# Minibinder mutations against a Wellingtonvirus virion structural protein

The target is a virion structural protein from Wellingtonvirus wellington, possibly a single domain of it.

Target sequence: MSTTRINYDLVVQELTRNMYPLDHTVVHACNMSLAQRLLAFRTVRFGAGRQQGITEWLAEDFVRNEGHSLVLQTSNELRADLRYRILAKSNEAKVDSGMFLARDIPDYVKHLKFNRVYIDDAGHYFNLFKLSKVYEHLATCTTDDVIIYHLN

Starting binder: SALEREFAALVKEFQPLFKRFEKKLGELQSQQVRGQEPGVTDADIAAYQRLMEVLPRLQELAKEMRAARRQ

Here is the predicted structure of the unmutated complex.
């Protein structure tokens, strides 16, 4: 319905067109840590602001994701808003089965394998949490085809 | 073999491009934290573009090398 919203699906398609699962042999041969491969080759960054429909896109992408999603936020207002938008597009079973909202990455979620990670308000988030530490944790709980979004 | 030689050569090209890219990402993150406009040069773009050409070729070569070993 929104004809004034940026087509984020098209933007994401362009930013990810050369993204594909990294071959273990290549990662090893190039002496890449798992965290480094995620930061370099599995991370998408864009900052259109909230009035440009990015939160609505996040909710849409979350609902479309058949795997586990991880949303990292530092704001209860953002968390409540996102939950409301996701619930409006799906049901409580979908919201509860694939959505984990955290101000940091708690140890109990590291046993899951996330194929989508959304870092909402990423500039502020990485003011509070060290990027290298976050990515070390992500490397232990993400799939080979994970996409990590820095949203601003 | 020819596959292994090309793979090794591309690994040697990849490593400095990757180091440059990692350094640039750290600089951009620092600039964002301080509210500064990101400084990306034409040389940074060219290095990234080459990195994105080399990586897929390395992955193709790794697959071909595994297939050759299965024969």
């Amino acid at each position: 319905m929104s004809t004034t919203r940026i087509n984020y699906d098209l933007v994401v398609q362009e930013l990810t067109r050369n993204m594909y699962p990294l071959d273990h042999t290549v990662v090893h041969a190039c002496n890449m840590s798992l965290a480094q491969r995620l930061l370099a080759f599995r991370t998408v960054r864009f900052g259109a602001g909230r009035q440009q429909g990015i939160t609505e896109w996040l909710a849409e992408d979350f609902v479309r994701n058949e795997g586990h999603s991880l949303v990292l936020q530092t704001s209860n207002e953002l968390r409540a808003d996102l939950r409301y938008r996701i619930l409006a597009k799906s049901n409580e079973a979908k919201v509860d089965s694939g959505m984990f909202l955290a101000r940091d990455i708690p140890d109990y979620v590291k046993h899951l394998k996330f194929n989508r990670v959304y870092i909402d308000d990423a500039g502020h988030y990485f003011n509070l949490f060290k990027l290298s530490k976050v990515y070390e944790h992500l490397a232990t709980c993400t799939t080979d085809d994970v996409i990590i979004y820095h949203l601003n | 073999s020819a596959l292994e030689r090309e793979f090794a050569a591309l690994v040697k090209e990849f490593q400095p491009l990757f180091k440059r890219f990692e350094k640039k990402l750290g600089e951009l993150q620092s600039q964002q934290v301080r509210g500064q406009e990101p400084g990306v040069t034409d040389a940074d773009i060219a290095a990234y573009q080459r990195l994105m050409e080399v990586l897929p070729r390395l992955q193709e070569l790794a697959k071909e090398m595994r297939a050759a070993r299965r024969q």

All structures here are models, and the effects on binding are computed estimates that no experiment has tested.

## Trial 1: F14S and Q29F

Once F14S and Q29F are introduced, the starting design becomes a weaker binder by prediction, and both are dropped. On the binder's first helix, F14 lies against target C30, M32 and F41, while Q29 only grazes target L131. The variant cannot be placed reliably. Serine probably leaves that hydrophobic patch uncovered, though the new ring at 29 may also contribute.

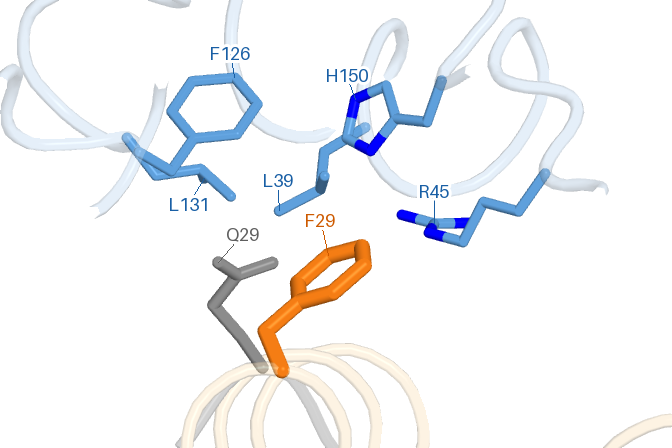
Q29F overlaid on the earlier pose near target L39, R45, F126, L131 and H150, with the old side chain gray, the new one orange and target residues blue. Each close-up shows one of several predicted models, with close polar atoms joined by dashes; some don't hold up in repeat predictions, and the text doesn't count them.

## Trial 2: F7L and Q15V

My guess from the models is that F7L with Q15V greatly weakens binding, so the starting design stays. Binder F7 covers target V26 and A29, and Q15 skims target A29, C30 and N31. The variant's position is uncertain. Leucine may be too small to replace the ring, but its effect cannot be separated from that of the valine.

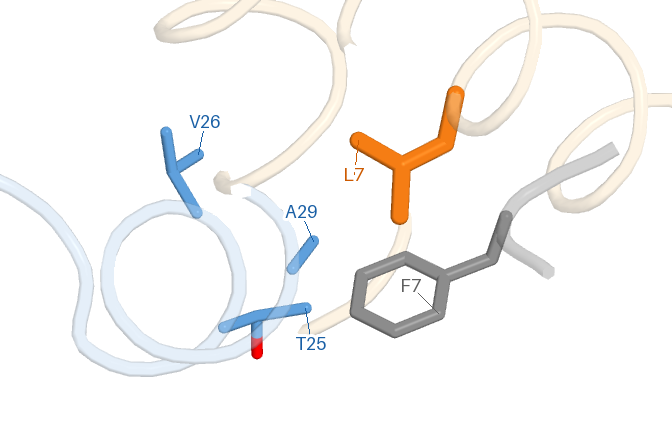
F7L beside target T25, V26 and A29.

## Trial 3: V11W and P56I

Judged against the starting design, the V11W and P56I variant's predicted hold is far looser, and it is set aside. Binder V11 fits against target A29 and C30, and P56, on the second helix, meets target Y20. No dependable complex emerges. One plausible cause is that tryptophan overfills a space suited to valine.

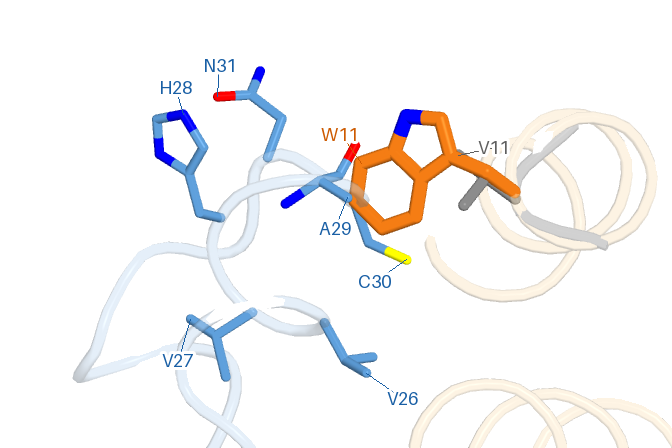
V11W overlaid on the earlier pose, with target V26 through N31.

## Trial 4: F21V and E22I

With F21V and E22I in place, the binder is predicted to become tighter, and this is now the best design so far. Binder position 21 gives up its contact with target A40. At 22, isoleucine still rests against target Q36 but lacks the glutamate's hydrogen bond to it. These losses do not explain the gain, although an uncharged side chain may be easier to bury here.

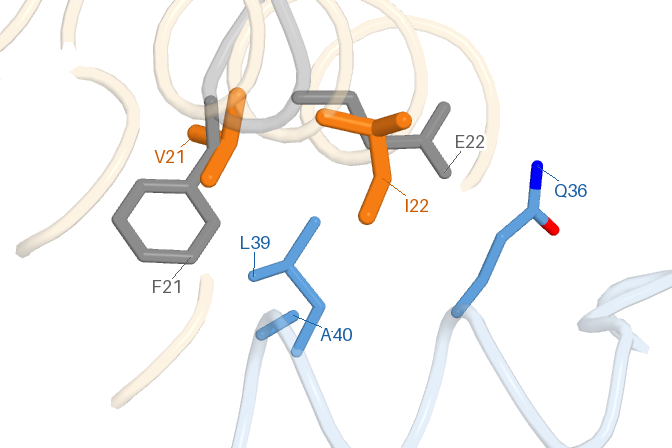
F21V and E22I near target Q36, L39 and A40.

## Trial 5: Q15N and A62R

I expect Q15N with A62R to weaken binding, and neither is kept. The shorter N15 retains little of the binder's contact with target C30. On the second helix, A62 sits against target T25, whereas arginine hydrogen-bonds to it and reaches target V26. Binder Q32 also gains a hydrogen bond to target N152, but V11 loses target A29. The added bonds apparently do not make up for poorer packing along the first helix.

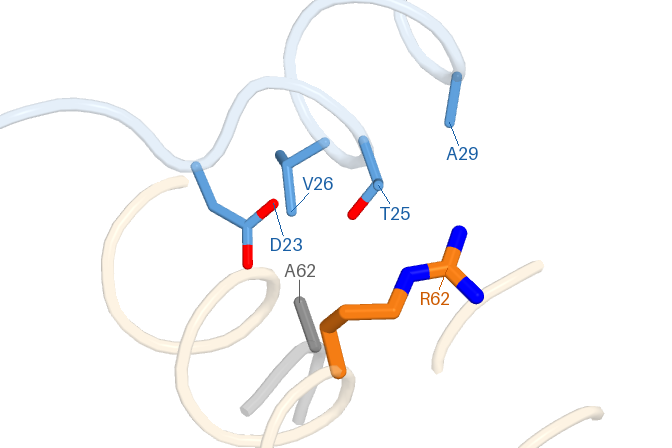
A62R with target D23, T25, V26 and A29.

## Trial 6: F7L and L55I

Compared with the best design so far, the F7L and L55I variant has a much looser predicted hold and is discarded. Binder F7 normally covers target V26 and A29, while L55 lies against target L22 and F41. The modeled placement becomes unreliable. Both variants containing F7L fare badly, which casts suspicion on it, but isoleucine's branch near the backbone could also spoil the fit at 55.

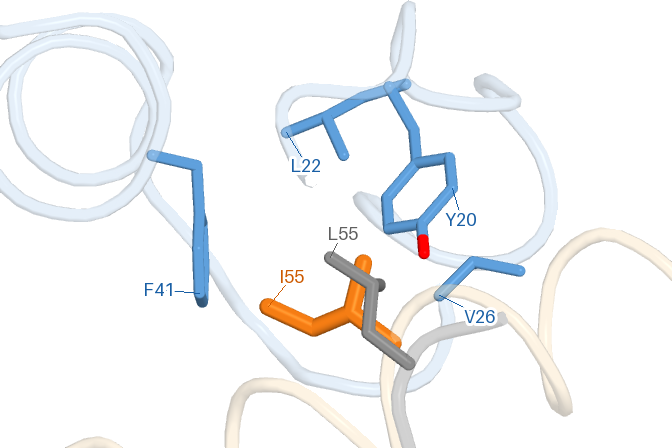
L55I overlaid on the earlier pose among target Y20, L22, V26 and F41.

## Trial 7: F14V and Q59W

Once F14V and Q59W are made, the binder becomes far weaker in the prediction, so both are left behind. Binder V14 keeps target C30 but cannot reach M32 or F41. On the second helix, Q59 hydrogen-bonds to the target backbone at P21 and D23. Tryptophan loses those bonds and the L22 contact, lying against target Y20, D23 and V26. New contacts from binder Q15 to the target's A29 backbone and from V33 to target F126 seem inadequate compensation.

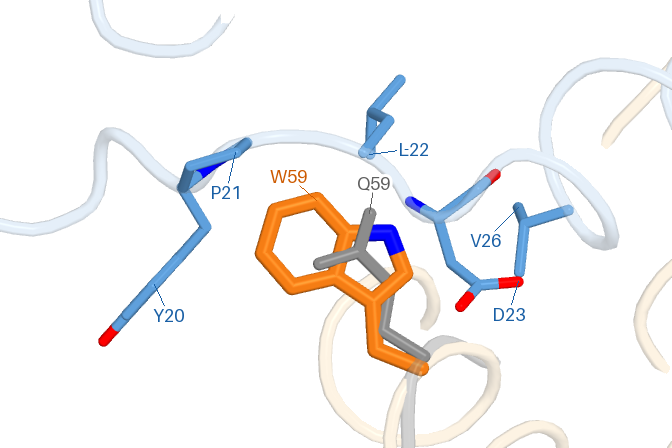
Q59W beside target Y20 through D23 and V26.

## Trial 8: L55Q and K63Q

My estimate is that L55Q with K63Q weakens binding sharply, and the pair is not adopted. Binder Q55 still meets target F41 but loses L22, and nearby Q59 loses both target L22 and its hydrogen bond to the D23 backbone. Binder position 63 merely brushes target D23 before and after. The likelier culprit is therefore the polar amide at 55, facing a hydrophobic surface.

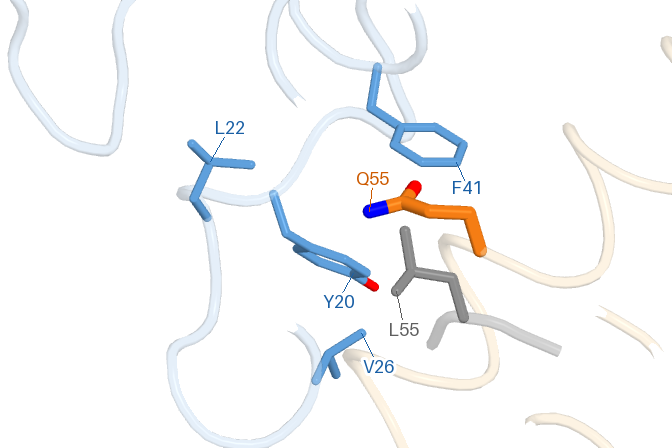
L55Q among target Y20, L22, V26 and F41.

## Trial 9: V33F and Q59F

Against the best design so far, the V33F and Q59F variant's computed hold is far looser, and it goes no further. Binder V33 only skims target F126 and N127, while F33 settles on N127. Like tryptophan, F59 meets target Y20, D23 and V26 but loses L22 and the backbone hydrogen bonds. Binder L25 also parts from target L39. The recurring loss at 59 suggests that a ring cannot substitute for polar pairing with this loop.

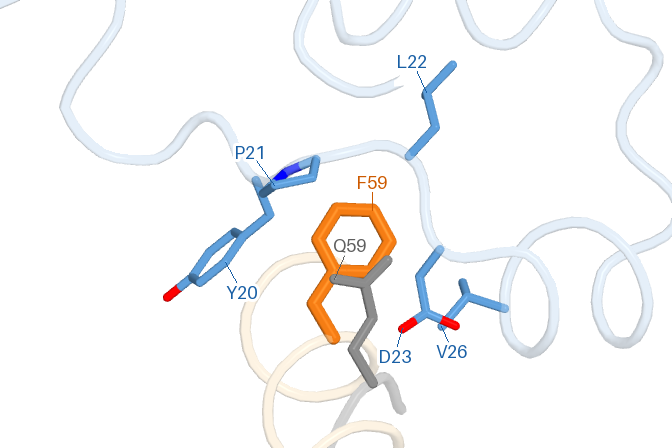
Q59F beside target Y20 through D23 and V26.

## Trial 10: Y48H and L55F

After Y48H and L55F, the binder is predicted to be neither tighter nor weaker, so the best design so far stands. On the binder's second helix, H48 loses the tyrosine's faint contact with target A40. F55 keeps target L22 and F41 and extends to V26 and M32. The site appears to have room for a ring, although the wider coverage brings this pair no net benefit.

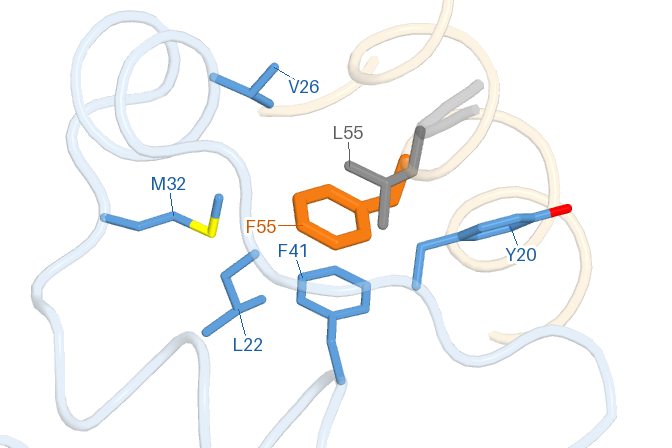
L55F with target Y20, L22, V26, M32 and F41.

## Trial 11: L55K and P56F

My guess is that L55K with P56F weakens binding severely, and both are abandoned. Binder L55 had contacted target L22 and F41, and P56 target Y20, but the variant has no trustworthy placement. Burying lysine's charge against hydrophobic residues is probably costly, and the bulkier residue at 56 may add to the problem.

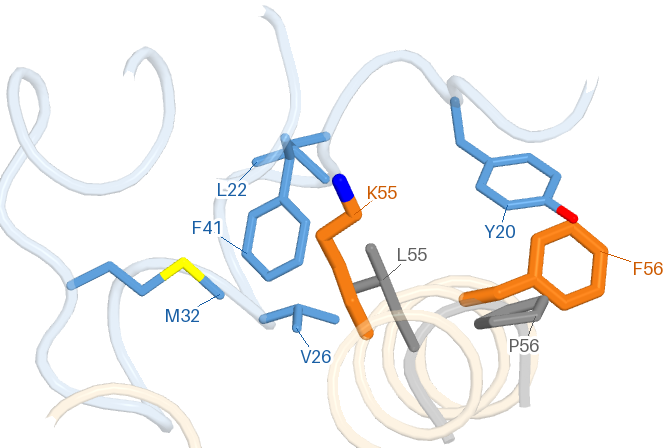
L55K and P56F overlaid on the earlier pose near target Y20, L22, V26, M32 and F41.

## Trial 12: F18V and I22L

Measured against the best design so far, the F18V and I22L variant's predicted hold is much looser, and it is rejected. Binder F18 spans target M32, Q36, A40 and F41, whereas valine reaches only M32. Binder L22 keeps target Q36 and adds L39 and A40, and Q15 gains a hydrogen bond to the target's C30 backbone. However, binder L25 loses target L39 and Q59 loses target L22. Removing the central ring probably costs more than the neighbors recover.

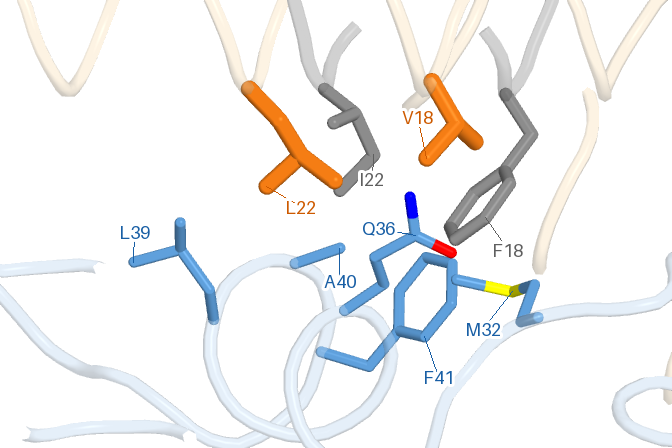
F18V and I22L facing target M32, Q36, L39, A40 and F41.

## Trial 13: Q29N and Q32E

Once Q29N and Q32E are added, the binder becomes tighter by prediction, making this the best design so far. Both lie late in the binder's first helix. N29 keeps target L131 and adds F126. Q32 had no lasting contact, but E32 lies against target G123 and hydrogen-bonds to N152. Binder V33 also settles against target F126. Together they seem to secure this end of the helix, though neither mutation is tested alone.

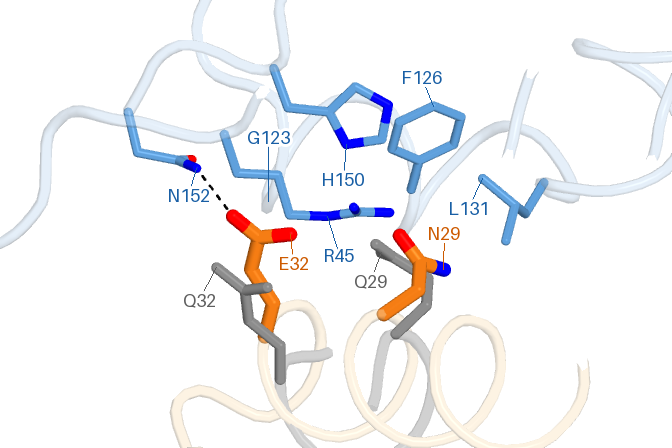
Q29N and Q32E with target R45, G123, F126, L131, H150 and N152.

## Trial 14: F18Y and N29E

I expect F18Y with N29E to weaken binding, so F18 and N29 stay. Binder Y18 keeps target M32, Q36 and F41 but loses A40. E29 forms a salt bridge with target R45 and a hydrogen bond with H150, keeping L131 but leaving F126. Binder E32 loses target G123, and V33 loses F126. The new polar bonds may come at the expense of packing, or the tyrosine hydroxyl may be awkward to bury.

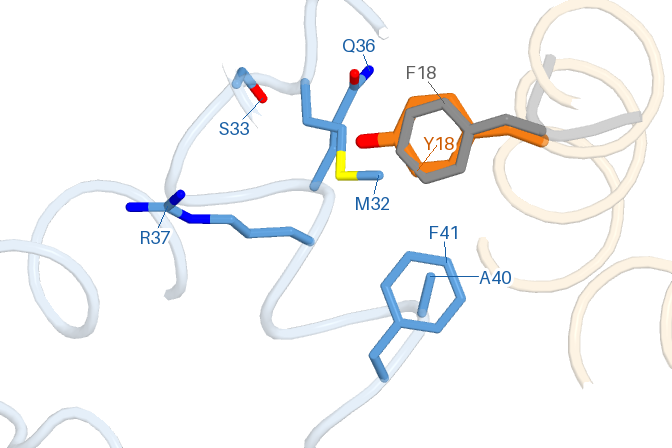
F18Y among target M32, S33, Q36, R37, A40 and F41.

## Trial 15: Q15N and L51R

Judged against the best design so far, the Q15N and L51R variant's modeled hold is neither firmer nor looser, and it is not retained. Binder N15 trades a definite contact with target C30 for glancing ones with A29 and C30. On the second helix, R51 meets target F41 as leucine did, perhaps through its hydrocarbon stem. Binder V33 gains target G123, while F14 loses F41 and E32 loses G123 and its bond to N152. The contacts leave the even result unexplained.

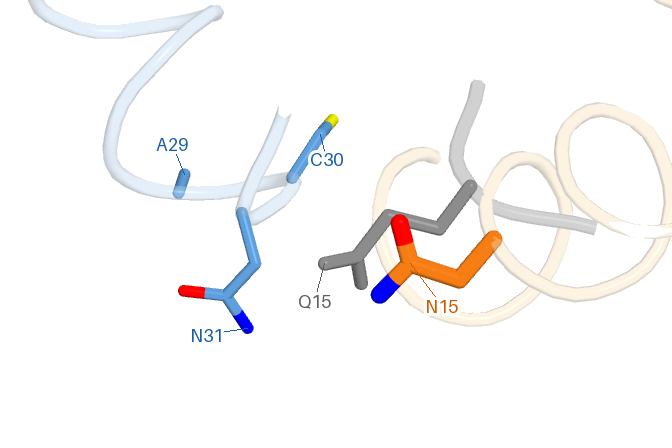
Q15N next to target A29, C30 and N31.

## Trial 16: L25V and L55Y

With L25V and L55Y, the binder is predicted to bind about as tightly as before, and both leucines are kept. Binder V25 holds target L39 but loses A40. Y55 keeps target F41 and exchanges L22 for Y20 and V26. Binder Q59 loses target L22 and its D23 backbone bond, and Q15 loses target C30. The ring's broader coverage may offset these losses.

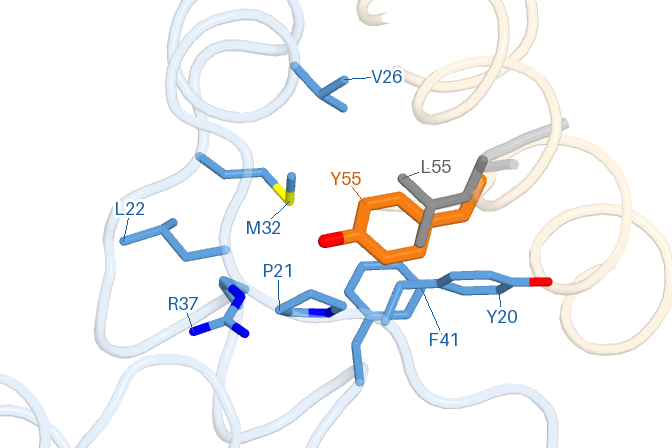
L55Y with target Y20, P21, L22, V26, M32, R37 and F41.

## Trial 17: F7M and Q59E

My estimate is that F7M with Q59E weakens binding, and neither is carried forward. Binder M7 loses target V26 and only grazes A29. E59 keeps target L22 and the D23 backbone bond, but loses the bond to P21, as expected for a carboxylate that cannot donate hydrogen to a carbonyl. Its charge may also repel target D23. Binder L55 gains target Y20, while R66 loses its hydrogen bond to target T25.

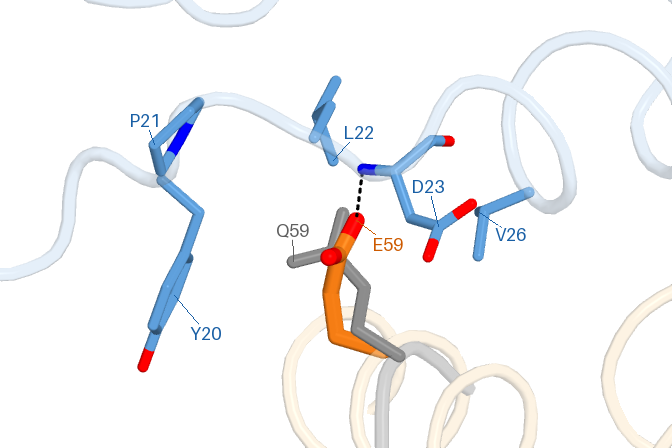
Q59E beside target Y20 through D23 and V26.

## Trial 18: L51M and P56A

Relative to the best design so far, the L51M and P56A variant's predicted hold is firmer, and both mutations are kept. Binder M51 meets target F41 just as leucine did. P56 has no consistent contact by this stage, and alanine only brushes target Y20. Binder F14 loses target F41, Q15 loses C30 and F18 loses A40, so the contacts do not explain the gain. Replacing proline may steady the second helix, or flexible methionine may fit better.

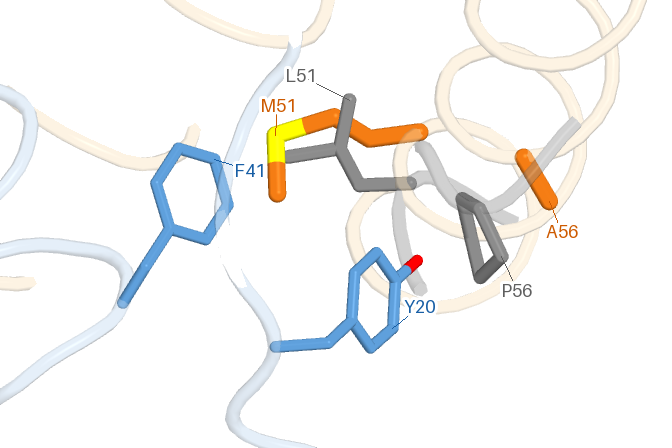
L51M and P56A near target Y20 and F41.

## The final design

The best design overall carries F21V, E22I, Q29N, Q32E, L51M and P56A. It is predicted to bind far better than the starting design, and its interface is modeled with confidence.

Final binder: SALEREFAALVKEFQPLFKRVIKKLGELNSQEVRGQEPGVTDADIAAYQRMMEVLARLQELAKEMRAARRQ

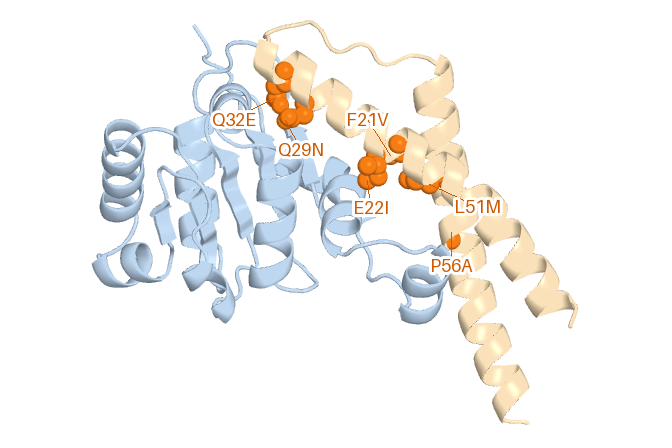
The final complex, with the target pale blue, the binder pale orange and side chains that differ from the start as orange spheres.

## What the predictions favor

The models favor hydrophobic coverage of target L22, V26, A29, C30, M32 and F41. On the binder's first helix, that means phenylalanines at 7, 14 and 18, a compact valine at 11, and aliphatic I22 and L25 against target Q36, L39 and A40. On the second, M51, M52 and L55 gather around target F41, while L58 and A62 meet target V26 and T25. Position 55 appears to tolerate phenylalanine or tyrosine, without a predicted gain, and alanine suits 56 in the final combination.

Polar side chains are favored at the edges. Binder Q59 hydrogen-bonds to the target backbone at P21 and D23, and R66 forms a salt bridge with target D23. At the other end, binder N29 and V33 flank target F126, while E32 hydrogen-bonds to target N152 and, in the final model, forms a salt bridge with R45.

Because every trial pairs two mutations, the warnings are inferences. The predictions argue against shrinking binder F7, F14 or F18, crowding positions 11 and 56, placing glutamine or lysine at 55, and replacing Q59 with a ring or an acid. They also suggest that an extra hydrogen bond or salt bridge is a poor trade when nearby packing is lost.